Engineer: The target is a virulence protein from Bacteroidales: MERAIITISENGRVNIPSDNVWMSEIELVELFGVIAPTLRAAIRAIYKNGVFCSATTQRCDLATPASWATYYNLEVVITLAFRLKTYEANLIRQKVLEGICQRKESEISILLSFGSIGRRIFPKGL

The starting binder is a nanobody, numbered sequentially rather than by an antibody scheme: QLQLVESGGGLVQAGGSMRLSCAASGTANIIPMGWHRQAPGKQRELVARIANDVTYYDDSVKGRFTISRDNTKNTVYLQMNSLKVEDTAVYYCAAKPDYWAGDDDEDGLYWGQGTQVTVSS

In silico complex, binder last:
Amino acid sequence: MERAIITISENGRVNIPSDNVWMSEIELVELFGVIAPTLRAAIRAIYKNGVFCSATTQRCDLATPASWATYYNLEVVITLAFRLKTYEANLIRQKVLEGICQRKESEISILLSFGSIGRRIFPKGL
Amino acid sequence: QLQLVESGGGLVQAGGSMRLSCAASGTANIIPMGWHRQAPGKQRELVARIANDVTYYDDSVKGRFTISRDNTKNTVYLQMNSLKVEDTAVYYCAAKPDYWAGDDDEDGLYWGQGTQVTVSS
């Protein structure tokens, strides 16, 4: 069972893996700098509105046979980062926004390289 | 609150078959469900678990027991074949709802009342 997790280094550098992110409750407590009841309340709140389907955003088959630990996918973890008010959550939010801006600039640069062929340039949007 | 109701237990001869059912009420969002059993004088042990379409079986029941789930009714089944006297136990349904479903213990498990399965020789 291979999975990736989001990490924050000692100097505040955030690493968000490109795919296969699944994080347990314990890992999320440590990542976001919260206590377990706070994390559980936030998770409960984001599922309450029905945006997330538990069947696609949670797993418990990544644990050993005797464990019922729940793992949350990247979509849930990023949503938690935008809900929680901790310093760690803010670092993660800034990393996410940075990645979006860099991707946009890259797509615009590619389009501008080909724009001499066509009259209009359309950025591939997010 | 999440409630689990087991049914289907009883007395069966060795080599026979039995099907247990566990209906969950009070929430629509339960990802893992499973069965534990407790023989007299022993600790409760995991028998089988299903999460989405992934199944898990204890080695003592592998190939003889099949866990399945009807998500439209939030019901899990345990088909028990080739029963042995050693399978005699109280069988408990277990489930872990997602975190919006309510308060729970350290691991978030809810338990049924249990159903007795007795296998006679």

Where does it sit?

Analyst: Every structure and binding outcome here is predicted by computation, not measured. Binder Pro32, His36, Arg49, Ala94, Lys96 and Leu109 gather around Trp68 in a target loop. Other contacts reach target loop residues Cys60, Asp61, Pro65 and Ser67, and helical Arg44 and Ser54.

Engineer: What about mutating the binder's isoleucine 31 to glutamine and tyrosine 99 to glutamine?

Analyst: Ile31 in CDR1 rests against target Ser54, and Tyr99 in CDR3 against target Arg44. Computed binding goes down, with no reliable pose. Glutamine may pack less well, but neither mutation can be blamed alone.

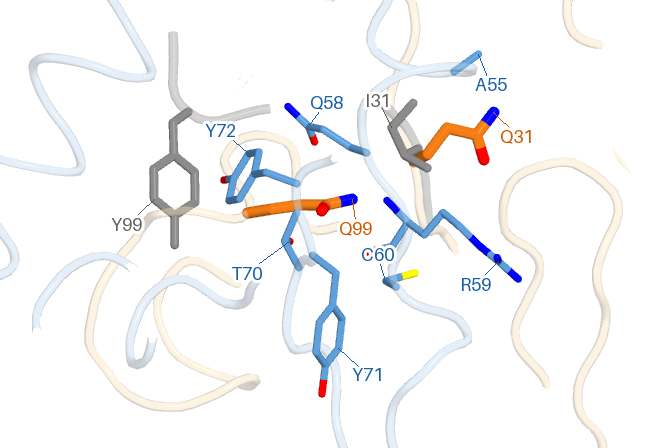
Isoleucine 31 to glutamine and tyrosine 99 to glutamine, overlaid on the earlier pose near target Gln58, Cys60 and Thr70, with old side chains gray, new ones orange and target residues blue. Here and below, any dashes link polar atoms that lie close in one sampled model; the description keeps to bonds found in a majority of the models.

Engineer: And tyrosine 56 to arginine?

Analyst: Tyr56 in CDR2 lies against target Pro65. The swap is computed to be unfavorable, and the binder's placement becomes uncertain. An aromatic face probably suits proline's ring better than a flexible, charged chain does.

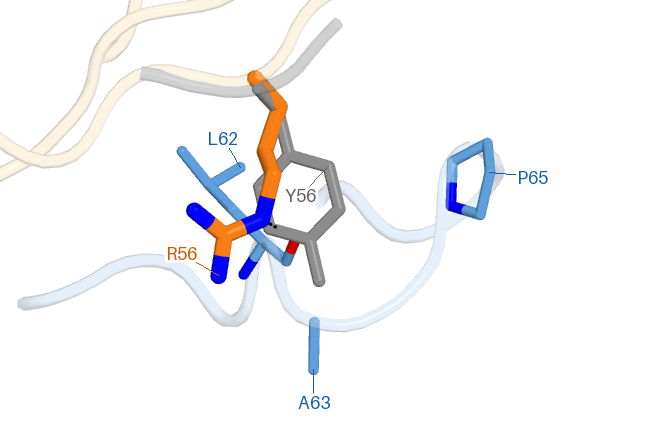
Tyrosine 56 to arginine, beside target Leu62, Ala63 and Pro65.

Engineer: Glycine 34 to serine?

Analyst: Gly34 in CDR1 only grazes target Trp68. Serine is expected to hurt. No dependable pose emerges, perhaps because even a small side chain crowds the tryptophan.

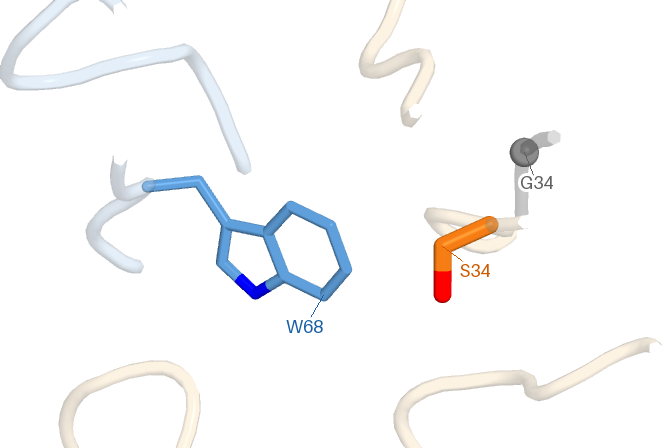
Glycine 34 to serine, near target Trp68.

Engineer: How does proline 32 to alanine fare?

Analyst: Pro32 in CDR1 touches target Cys60 and Trp68. Computed binding goes up, making this candidate the current lead. Ala32 keeps both contacts, while binder Ile31 gains target Thr70 and binder Asp98 gains a backbone hydrogen bond with target Gln58. Removing the rigid ring may let the loops settle closer.

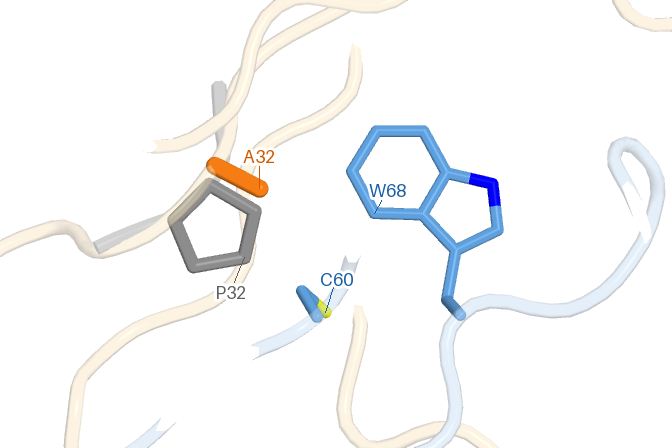
Proline 32 to alanine, with target Cys60 and Trp68.

Engineer: Lysine 96 to aspartate?

Analyst: Lys96 in CDR3 lies along target Trp68, hydrogen bonding to its backbone and to target Thr70. Computed binding goes down sharply, leaving no trustworthy pose. Short, negative aspartate likely replaces neither lysine's long hydrocarbon stretch nor its hydrogen bond donor.

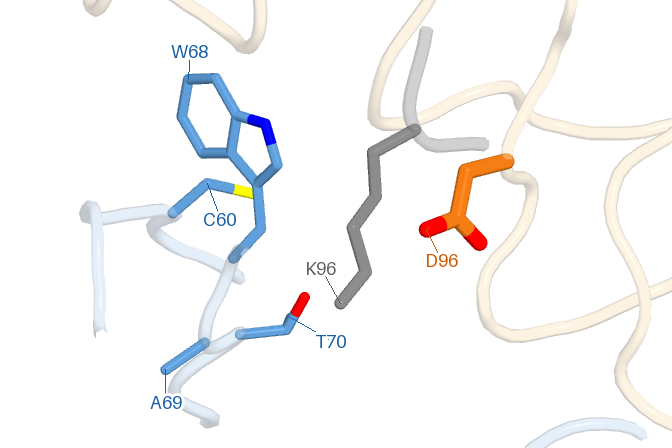
Lysine 96 to aspartate, near target Trp68, Ala69 and Thr70.

Engineer: What of arginine 49 to leucine with aspartate 98 to glycine?

Analyst: Arg49 in CDR2 touches target Trp68 and hydrogen bonds to the backbone of target Ser67. Asp98 in CDR3 hydrogen bonds with target Ser54 and Gln58. The pair is computed to be unfavorable. Leu49 meets target Leu62 and Trp68, but Gly98 hardly engages, and binder Tyr99 and Trp100 lose their hold around target Arg44. Lost hydrogen bonds and a looser CDR3 may outweigh gains elsewhere at target Leu62 and Ser54.

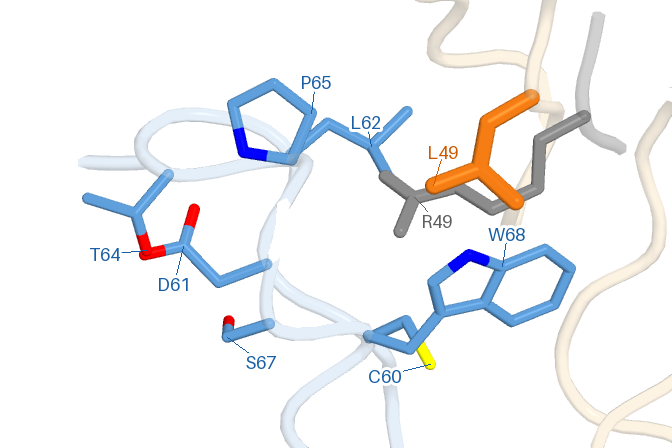
Arginine 49 to leucine, near target Leu62, Ser67 and Trp68.

Engineer: Alanine 94 to tyrosine?

Analyst: Ala94 in CDR3 sits against target Trp68. This is expected to hurt badly. The complex cannot be placed reliably, plausibly because tyrosine takes space the tryptophan needs.

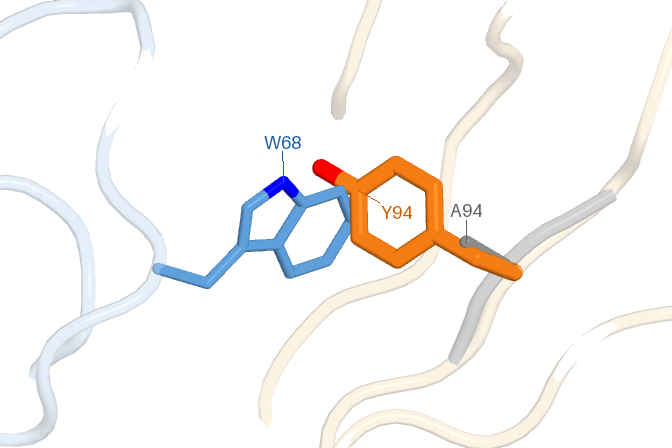
Alanine 94 to tyrosine, overlaid on the earlier pose beside target Trp68.

Engineer: And alanine 32 to tyrosine?

Analyst: Binder Ala32 contacts target Cys60 and Trp68. Computed binding goes down steeply, with no convincing pose. The ring is probably too large for this spot.

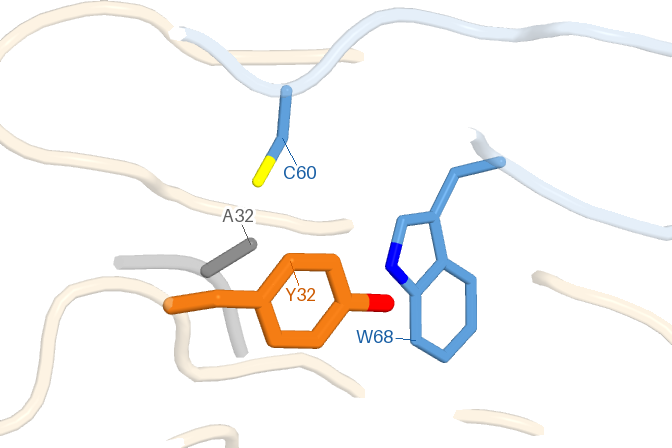
Alanine 32 to tyrosine, with target Cys60 and Trp68.

Engineer: Alanine 32 to phenylalanine?

Analyst: Starting from those same contacts, this is computed to be strongly unfavorable. Placement is again uncertain, suggesting that bulk is the trouble rather than tyrosine's hydroxyl.

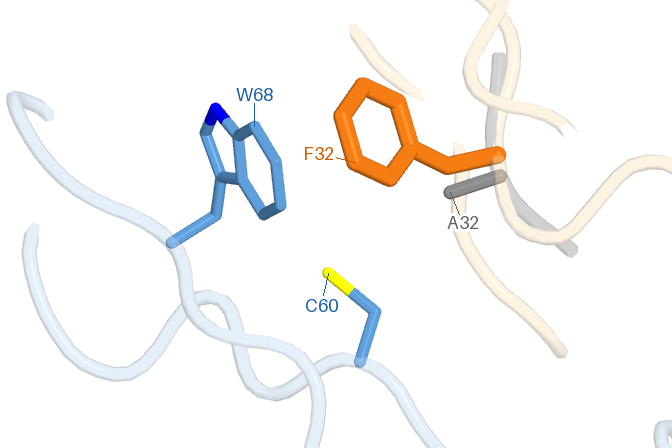
Alanine 32 to phenylalanine, with target Cys60 and Trp68.

Engineer: What does alanine 94 to methionine do?

Analyst: It replaces the methyl group touching target Trp68, and computed binding goes far down. No reliable pose results. Apparently even a flexible chain is too big here.

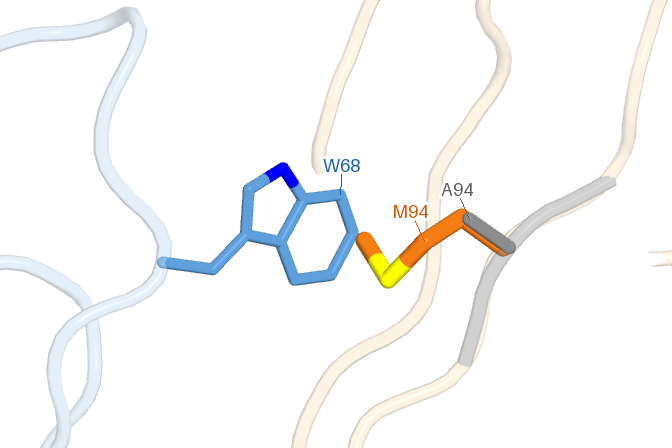
Alanine 94 to methionine, overlaid on the earlier pose beside target Trp68.

Engineer: Alanine 32 to leucine together with tryptophan 100 to glutamate?

Analyst: Binder Ala32 touches target Cys60 and Trp68. Trp100 in CDR3 leans on target Arg40 and makes a backbone hydrogen bond with target Arg44. The combination is expected to hurt greatly and gives no dependable pose. Crowding by leucine is plausible, though this candidate cannot separate the mutations.

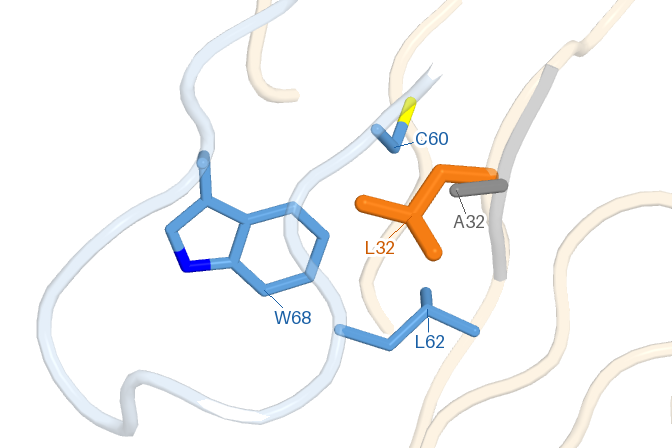
Alanine 32 to leucine, near target Cys60, Leu62 and Trp68.

Engineer: Aspartate 103 to serine?

Analyst: Asp103 in CDR3 has no consistent target contact. Computed binding is essentially unchanged, so the current lead stays. Serine also finds no steady partner, which may explain the indifference, although binder Leu46 picks up target Ala66.

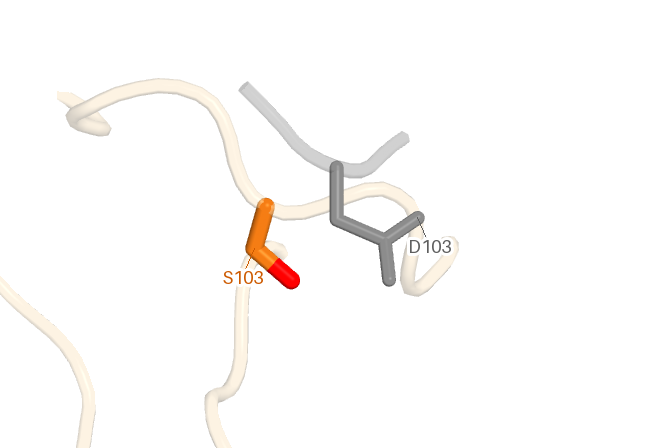
Aspartate 103 to serine, with no target residue close enough to draw.

Engineer: How about arginine 49 to isoleucine plus aspartate 103 to tryptophan?

Analyst: Binder Arg49 engages target Ser67 and Trp68, while binder Asp103 holds nothing steadily. Computed binding goes down, and the pose is unresolved. Losing arginine's hydrogen bond would fit both replacements at 49, but neither is made alone.

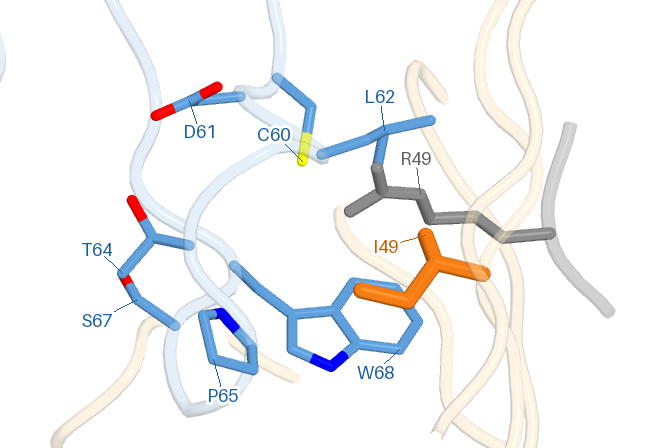
Arginine 49 to isoleucine, near target Pro65, Ser67 and Trp68.

Engineer: And tryptophan 100 to glutamate by itself?

Analyst: Binder Trp100 contacts target Arg40 and Arg44. Computed binding holds about level, and the mutation is not kept. Glu100 merely brushes target Arg44, so the large ring seems dispensable. That points to Leu32 as the problem in the earlier pair.

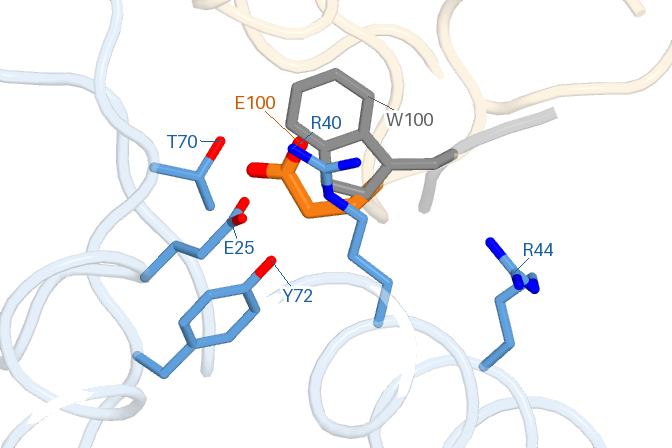
Tryptophan 100 to glutamate, near target Arg40, Arg44 and Tyr72.

Engineer: Isoleucine 31 to leucine with tryptophan 100 to proline?

Analyst: In the current lead, Ile31 touches target Cys60 and Thr70, and Trp100 meets those two target arginines. The pair is computed to be favorable and is carried forward. Leu31 adds target Gln58, and Pro100 nestles against target Arg40, Ile43 and Arg44. Binder Asn29 and Arg49 gain hydrogen bonds to target Ser54 and the Pro65 backbone, respectively. Binder Leu46 reaches target Ala66, while binder Tyr99 leaves target Arg44. Proline may shape CDR3 to the helix, but the credit cannot be divided.

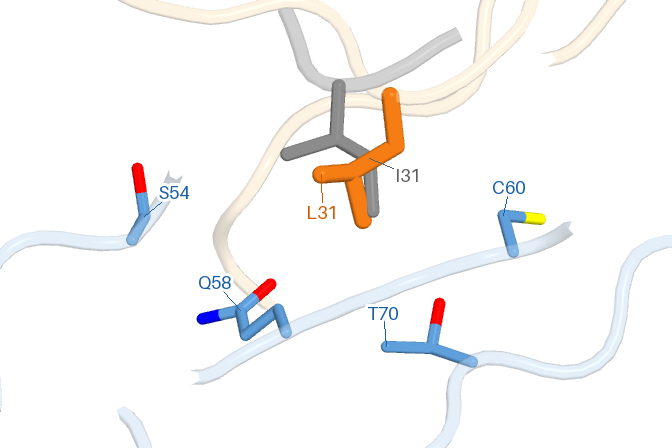
Isoleucine 31 to leucine, near target Ser54, Gln58, Cys60 and Thr70.

Engineer: Glycine 102 to tyrosine?

Analyst: Gly102 in CDR3 makes no lasting target contact. Tyrosine is expected to help, and this candidate becomes the current lead. Tyr102 lies against target Arg44, though binder Arg49 loses its bond to target Pro65. An aromatic ring beside arginine's flat, positive group probably supplies the gain.

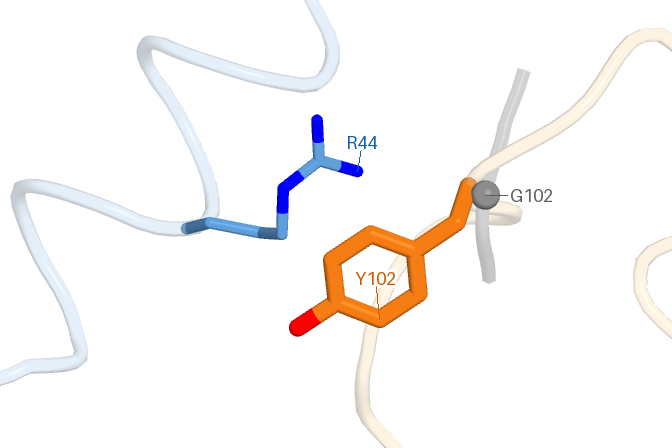
Glycine 102 to tyrosine, beside target Arg44.

Engineer: Which design comes out best overall?

Analyst: The one combining proline 32 to alanine, isoleucine 31 to leucine, tryptophan 100 to proline and glycine 102 to tyrosine. Its computed binding is far better than the starting design's, and its interface is confidently predicted. Its sequence is: QLQLVESGGGLVQAGGSMRLSCAASGTANILAMGWHRQAPGKQRELVARIANDVTYYDDSVKGRFTISRDNTKNTVYLQMNSLKVEDTAVYYCAAKPDYPAYDDDEDGLYWGQGTQVTVSS

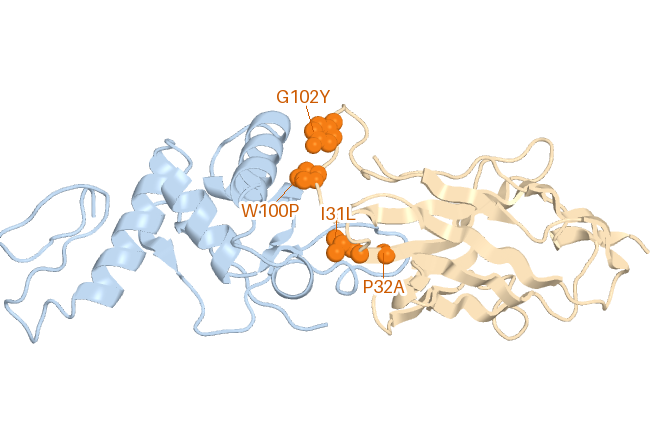
The final complex, with the target pale blue, the binder pale orange and side chains that differ from the start as orange spheres.

Engineer: What does this target want from a binder?

Analyst: The predictions favor a snug pocket for target Trp68, lined by binder Ala32, His36, Arg49, Ala94, Lys96 and Leu109. On the binder, they favor alanine at 32 and 94, glycine at 34, and lysine at 96 for both packing and hydrogen bonds. Arg49 and Asp98 seem worth keeping as polar anchors, though that evidence comes from paired mutations.

Around the pocket, they favor binder tyrosines at 56 and 102, against target Pro65 and Arg44 respectively, and binder Leu31 together with Pro100. They disfavor bulk at binder positions 32 and 94 and aspartate at 96 most strongly, followed by serine at 34, arginine at 56 and paired glutamines at 31 and 99.